The target is a bacterial single-stranded DNA-binding protein, which coats exposed DNA during replication and repair. The site is a face of β-strands and an adjoining loop, offering aromatic and aliphatic patches among polar side chains. The binder is a helical miniprotein of 94 residues that starts out addressing this face mainly with its third helix. Every structure and outcome described here is computed, not measured.

Target sequence: MAGVNKVILVGRLGRDPEMTYTPSGMAVCKFSIATSKKRKDGNEVTAWHRCTAFGKSGEIIGQYMSKGRELYVEGEIQYGQYEKDGITRYTTDIIVNQFTFIGGRGGGQDSSSQDDSYQNYDSGQGNSNYQNTPQQGPPPQHQMPPDDDIPF

Starting binder: HSPRYLSYEEAERIVEEFKRKNPDQFRKLVESFREEMRKAKDDGEERAEIKMYLRHELKYYLKEFVEENEDVSDEDIEKMVKMLFNLIKELVQQ

Each round edits the incumbent, meaning the best design so far, and is judged against it.

Round 1 makes E45N and E57S in helix 3. The binder's Glu45 rests on the target's Tyr82, while its Glu57 hydrogen-bonds to the target's Thr22 and Ser24 and lies against Met26. Versus the incumbent, the pair is predicted to bind worse and is dropped. No reliable pose emerges. Serine may be too short to reach those hydroxyls, though either edit could be responsible.

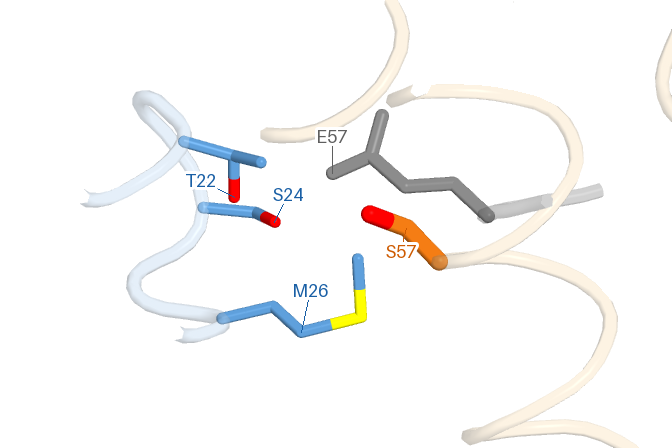
E57S beside the target's Thr22, Ser24 and Met26, with the old side chain gray, the new one orange and target residues blue. Throughout, dashed lines are the polar contacts of just the one model drawn; the text follows the consensus of the predictions, so the two can differ.

Round 2 tries E49N and Y53W, also in helix 3. Glu49 forms a salt bridge with the target's Lys30, and Tyr53 covers the target's Val28 and Phe54. The variant's predicted engagement fades, so the incumbent stays. Its placement is uncertain, and lost charge or added bulk could each explain the result.

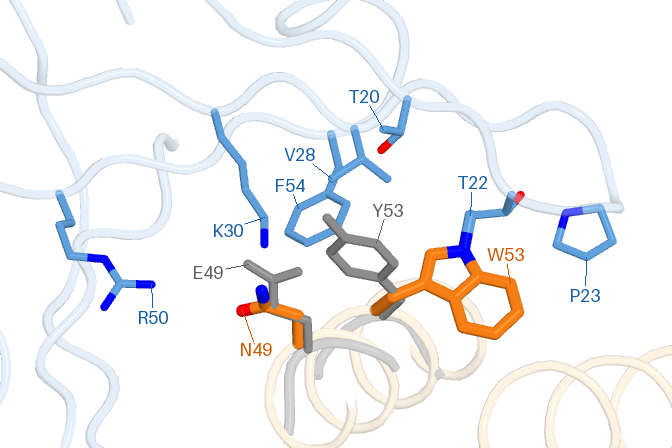
Y53W and E49N near the target's Val28, Lys30, Arg50 and Phe54.

Round 3 combines K28I in helix 2 with H56Y in helix 3. Lys28 has no consistent partner, and His56 sits on the target's Phe54 and Ile95. It would seem that the pair leaves predicted affinity higher, and both edits carry forward. In a shifted pose, Ile28 meets the target's Ser24. Tyr56 keeps the histidine's packing and adds hydrogen bonds to the target's Glu76 and Gln78, while the binder's Lys59 pairs with that Glu76. Tyrosine plausibly suits a hydrophobic patch with a polar rim, but its share of the gain is not isolated.

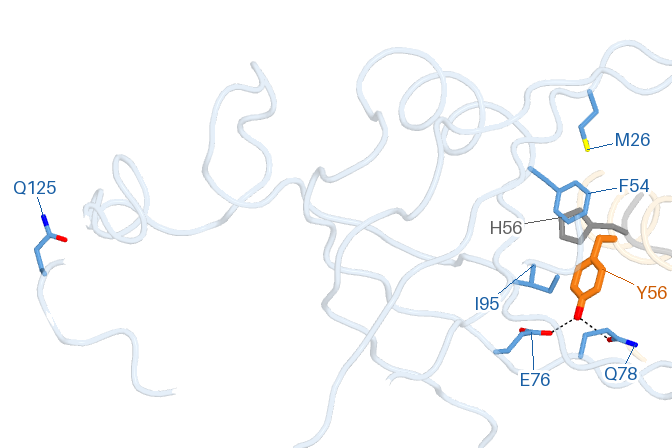
H56Y with the target's Phe54, Glu76, Gln78 and Ile95.

Round 4 tests E45R, reversing the charge on the residue that leans on the target's Tyr82. In this model, the binder appears no better or worse at binding, and the edit is not kept. The pose moves, but arginine rests on the same ring, suggesting that charge matters little here.

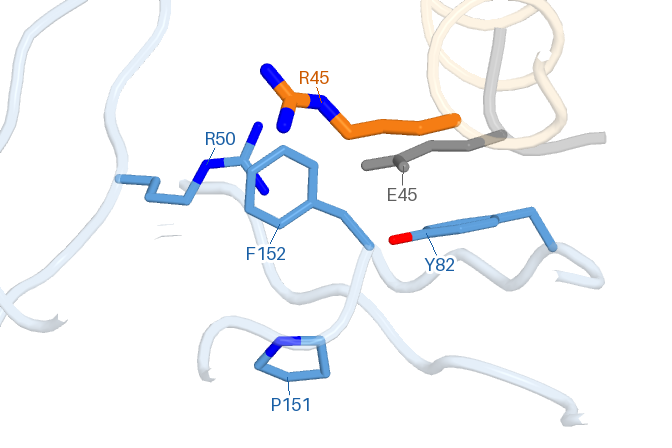
E45R near the target's Arg50 and Tyr82.

Round 5 pairs V15I in helix 1 with K41G in the loop before helix 3. Neither original residue has a lasting target contact. The computed verdict is improved binding, and both edits join the incumbent. The new residues also lack partners, but the pose shifts toward the target's C-terminal tail. The binder's Lys51 hydrogen-bonds to the backbone of Asp148 there, and its Lys82 and Phe85 settle on Phe152. The effect is presumably indirect, through core packing or loop flexibility.

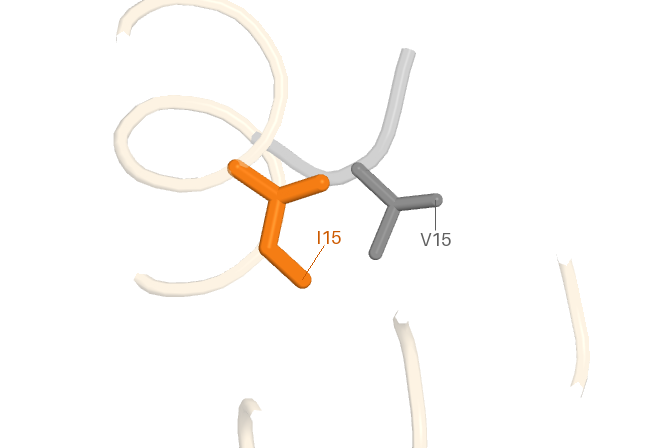
V15I, with no target residue near enough to draw.

Round 6 introduces G44I in helix 3, where glycine just grazes the target's Tyr82 and Glu83. Versus the incumbent, this variant is predicted to be a much weaker binder and is discarded. Isoleucine presses on both residues and the pose changes. New contacts form elsewhere, but the binder's Glu36 leaves the target's Pro23, and its Lys51 leaves Asp148 and Asp149. There may be too little room for a side chain.

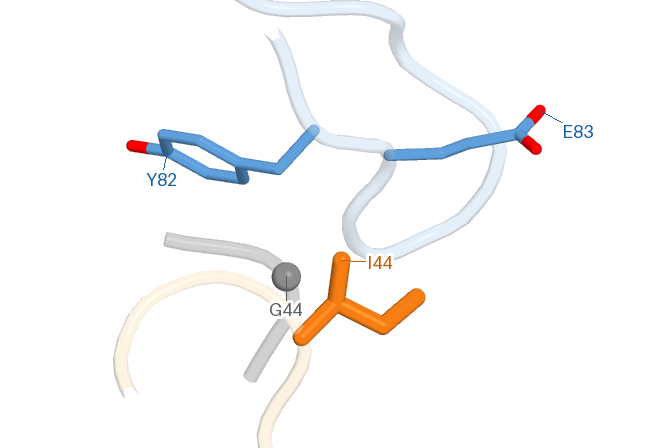
G44I beside the target's Tyr82 and Glu83.

Round 7 makes E57L and K89L. Glu57 hydrogen-bonds to the target's Thr22 and Ser24, and Lys89, in helix 4, forms a salt bridge with the target's Asp149. Compared with the incumbent, the pair is expected to bind far worse and is set aside. The model cannot place it confidently. Leucine can supply neither polar interaction, though the two losses cannot be separated.

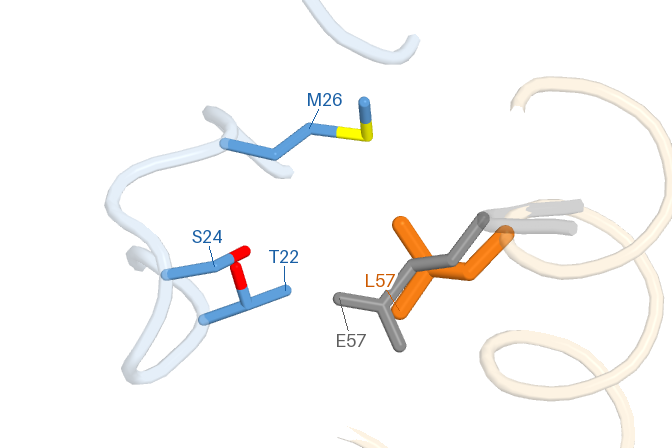
E57L near the target's Thr22, Ser24 and Met26.

Round 8 tries Y56R and E57V. Tyr56 spans the target's Phe54, Ile95, Glu76 and Gln78, and Glu57 again holds Thr22 and Ser24. Modelled engagement falls sharply, leaving the incumbent in place. No dependable pose results. All three replacements of Glu57 fare badly, which suggests its carboxylate matters, although each comes with a second edit.

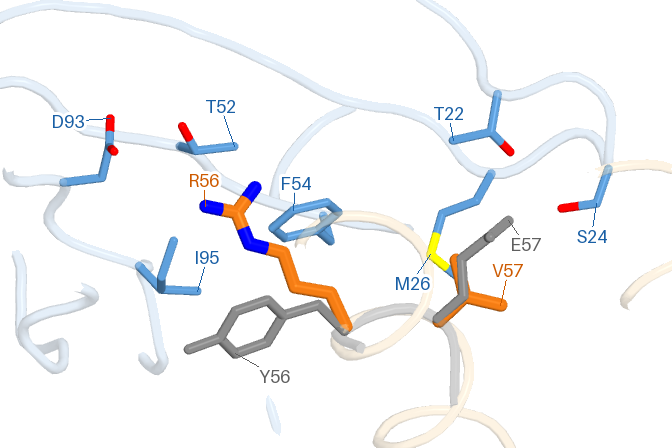
Y56R and E57V, laid onto the earlier pose, near the target's Thr22, Ser24, Phe54 and Ile95.

Round 9 tests S32G in helix 2, where serine lies against the target's Pro23. Predicted affinity comes out higher, and the edit is adopted. Glycine only brushes the proline, and in the adjusted pose the binder's Tyr61 hydrogen-bonds to the target's Ser24. The binder's Lys51 and Arg55 lose contacts with the tail. Removing the side chain may let the binder settle better around the Pro23 loop.

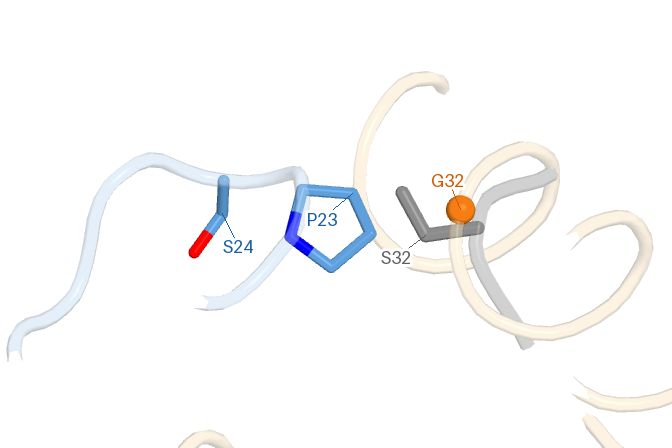
S32G beside the target's Pro23 and Ser24.

Round 10 makes R55K in helix 3, where arginine hydrogen-bonds to the target's Gln78. In this model, binding appears about the same, so Arg55 stays. Lysine keeps the bond and also touches the target's Phe152. Either long, basic side chain seems adequate.

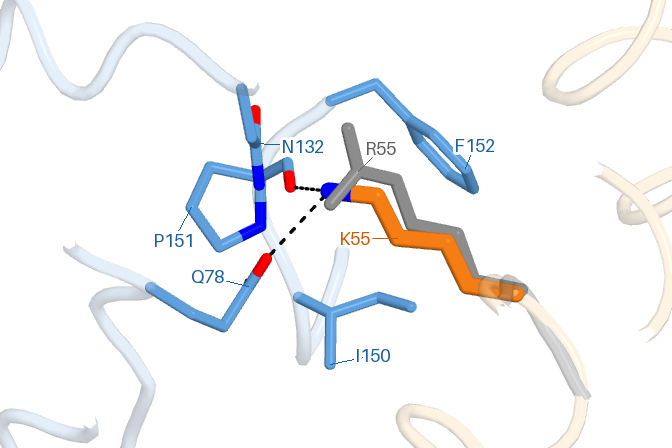
R55K near the target's Gln78 and Phe152, with the old binder laid onto the new pose.

Round 11 combines G44R and E45F. Gly44 skims the target's Tyr82 and Glu83, and Glu45 rests on that tyrosine. The prediction is greatly weakened binding, and neither edit is kept. The pose shifts, with Arg44 forming a salt bridge to the target's Glu83 and Phe45 lying on its Tyr82. These attractive contacts do not explain the decline, but crowding at position 44 would fit round 6.

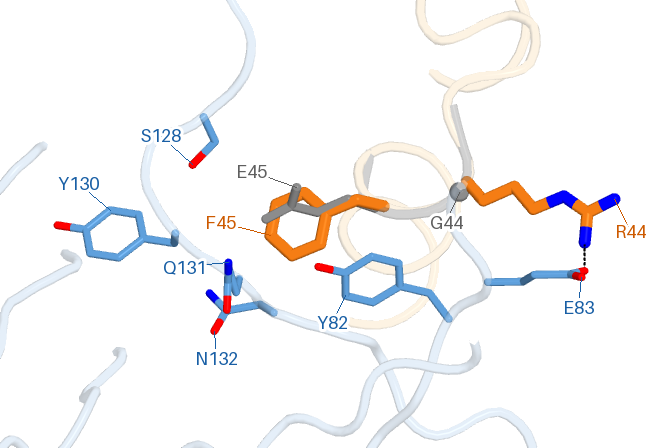
G44R and E45F near the target's Tyr82 and Glu83, with the old binder laid onto the new pose.

Round 12 pairs L29S in helix 2 with E45Y. Leu29 lightly touches the target's Ser24, and Glu45 lies on its Tyr82. Against the incumbent, the modelled variant is probably the weaker binder, and it is dropped. Tyr45 keeps the ring contact and hydrogen-bonds to the target's Arg50. Ser29 has no steady partner, and the binder's Glu57 stops packing against the target's Thr22. Losing leucine might loosen helix 2, but the cause is unresolved.

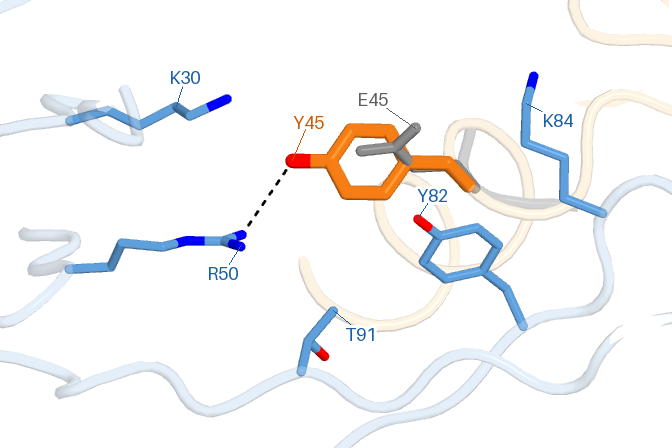
E45Y near the target's Arg50 and Tyr82.

Round 13 tries I28W and E45W, replacing residues that rest on the target's Ser24 and Tyr82, respectively. The pair is predicted to bind far worse than the incumbent, which stands. There is no trustworthy pose to inspect. Tryptophan may be too large at either position.

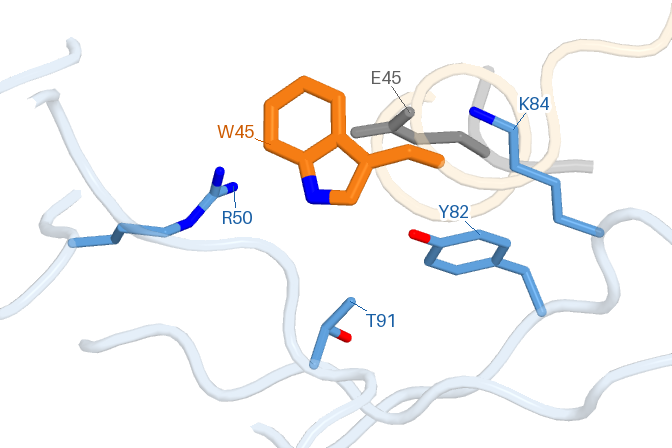
E45W near the target's Arg50, Tyr82, Lys84 and Thr91.

Round 14 tests G44K at the glycine that skims the target's Tyr82 and Glu83. Expected engagement fades markedly, and the edit is rejected. Lysine meets Glu83, but the pose shifts and the binder's Lys59 loses its salt bridge to the target's Glu76. Since isoleucine and arginine variants also suffer, bulk looks a likelier problem than charge.

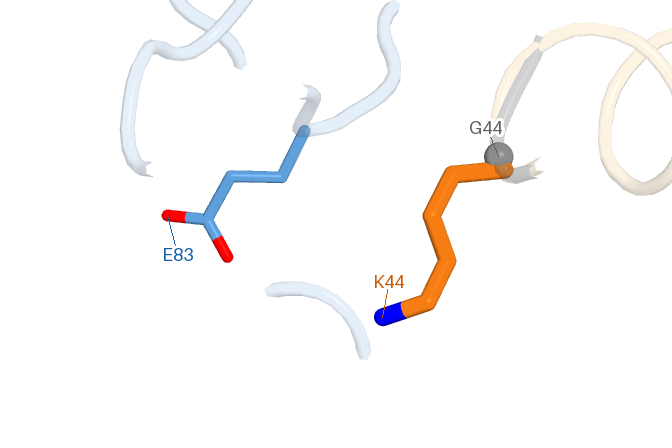
G44K beside the target's Glu83, with the old binder laid onto the new pose.

Round 15 makes A48Y and Y53I in helix 3. Ala48 scarcely reaches the target's Gln81 and Tyr82, while Tyr53 covers its Val28 and Phe54. Together they appear to raise computed affinity, and both carry forward. Tyr48 lies against the target's Gly80, Tyr82, Thr91 and Ile150 and hydrogen-bonds to Thr91 and Asp93. Ile53 retains both of its predecessor's partners. As the pose shifts, the binder's Asp43 and Glu45 pair with the target's Lys84, and its Glu49 with Arg50. Tyrosine plausibly fills space that alanine leaves empty, though the smaller residue at 53 may contribute too.

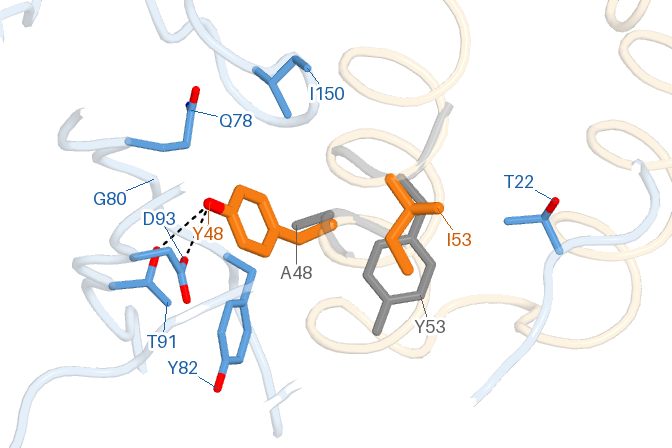
A48Y and Y53I with the target's Gly80, Tyr82, Thr91 and Asp93, the old binder laid onto the new pose.

Round 16 combines D24E in helix 2 and E90R in helix 4, neither position having a regular target partner. In this model, binding is essentially unchanged, and the edits are not retained. Both new residues remain out of steady contact, which probably explains the indifference, although the binder's Tyr48 loses its hydrogen bond to the target's Asp93.

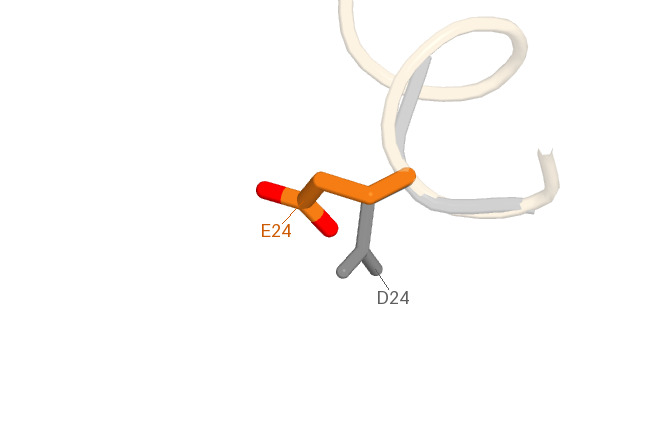
D24E, with no target residue within drawing range.

The best design overall comes from round 15 and carries V15I, K28I, S32G, K41G, A48Y, Y53I and H56Y. It is predicted to bind far better than the starting design, with a confidently modelled interface.

Final binder: HSPRYLSYEEAERIIEEFKRKNPDQFRILVEGFREEMRKAGDDGEERYEIKMILRYELKYYLKEFVEENEDVSDEDIEKMVKMLFNLIKELVQQ

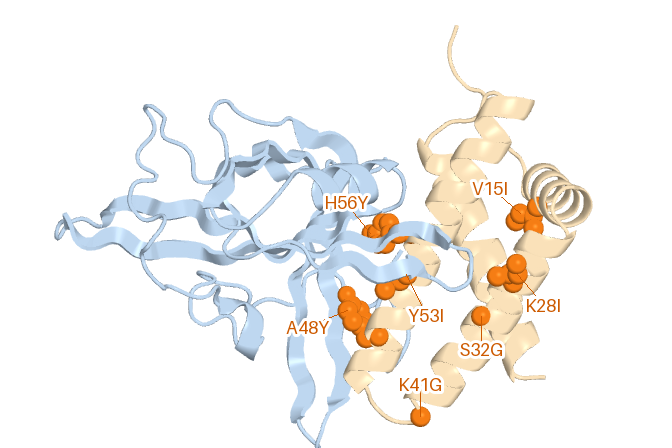
The final complex, with the target pale blue, the binder pale orange and side chains that differ from the start as orange spheres.

The predictions favor a binder whose third helix carries the interface. Tyrosines at 48 and 56 combine ring packing with hydrogen bonds, the first around the target's Tyr82, Thr91 and Asp93, the second around Phe54, Ile95, Glu76 and Gln78. Position 53 takes a moderate hydrophobic residue over the target's Val28 and Phe54. Glu57 and Tyr61 supply polar partners at the target's Thr22 and Ser24, with isoleucine at binder position 28 and glycine at 32 beside that loop. The favored design also sets Glu49 against the target's Lys30 and Arg50, and Lys59 against its Glu76, while the binder's Phe85 and Lys89 meet the tail. Position 45 tolerates glutamate or arginine, and 55 arginine or lysine.

The clearest thing to avoid is a bulky side chain in place of Gly44. On the weaker evidence of paired edits, the predictions also discourage replacing Glu57, placing aromatics at 45, or using tryptophan at 28 or 53.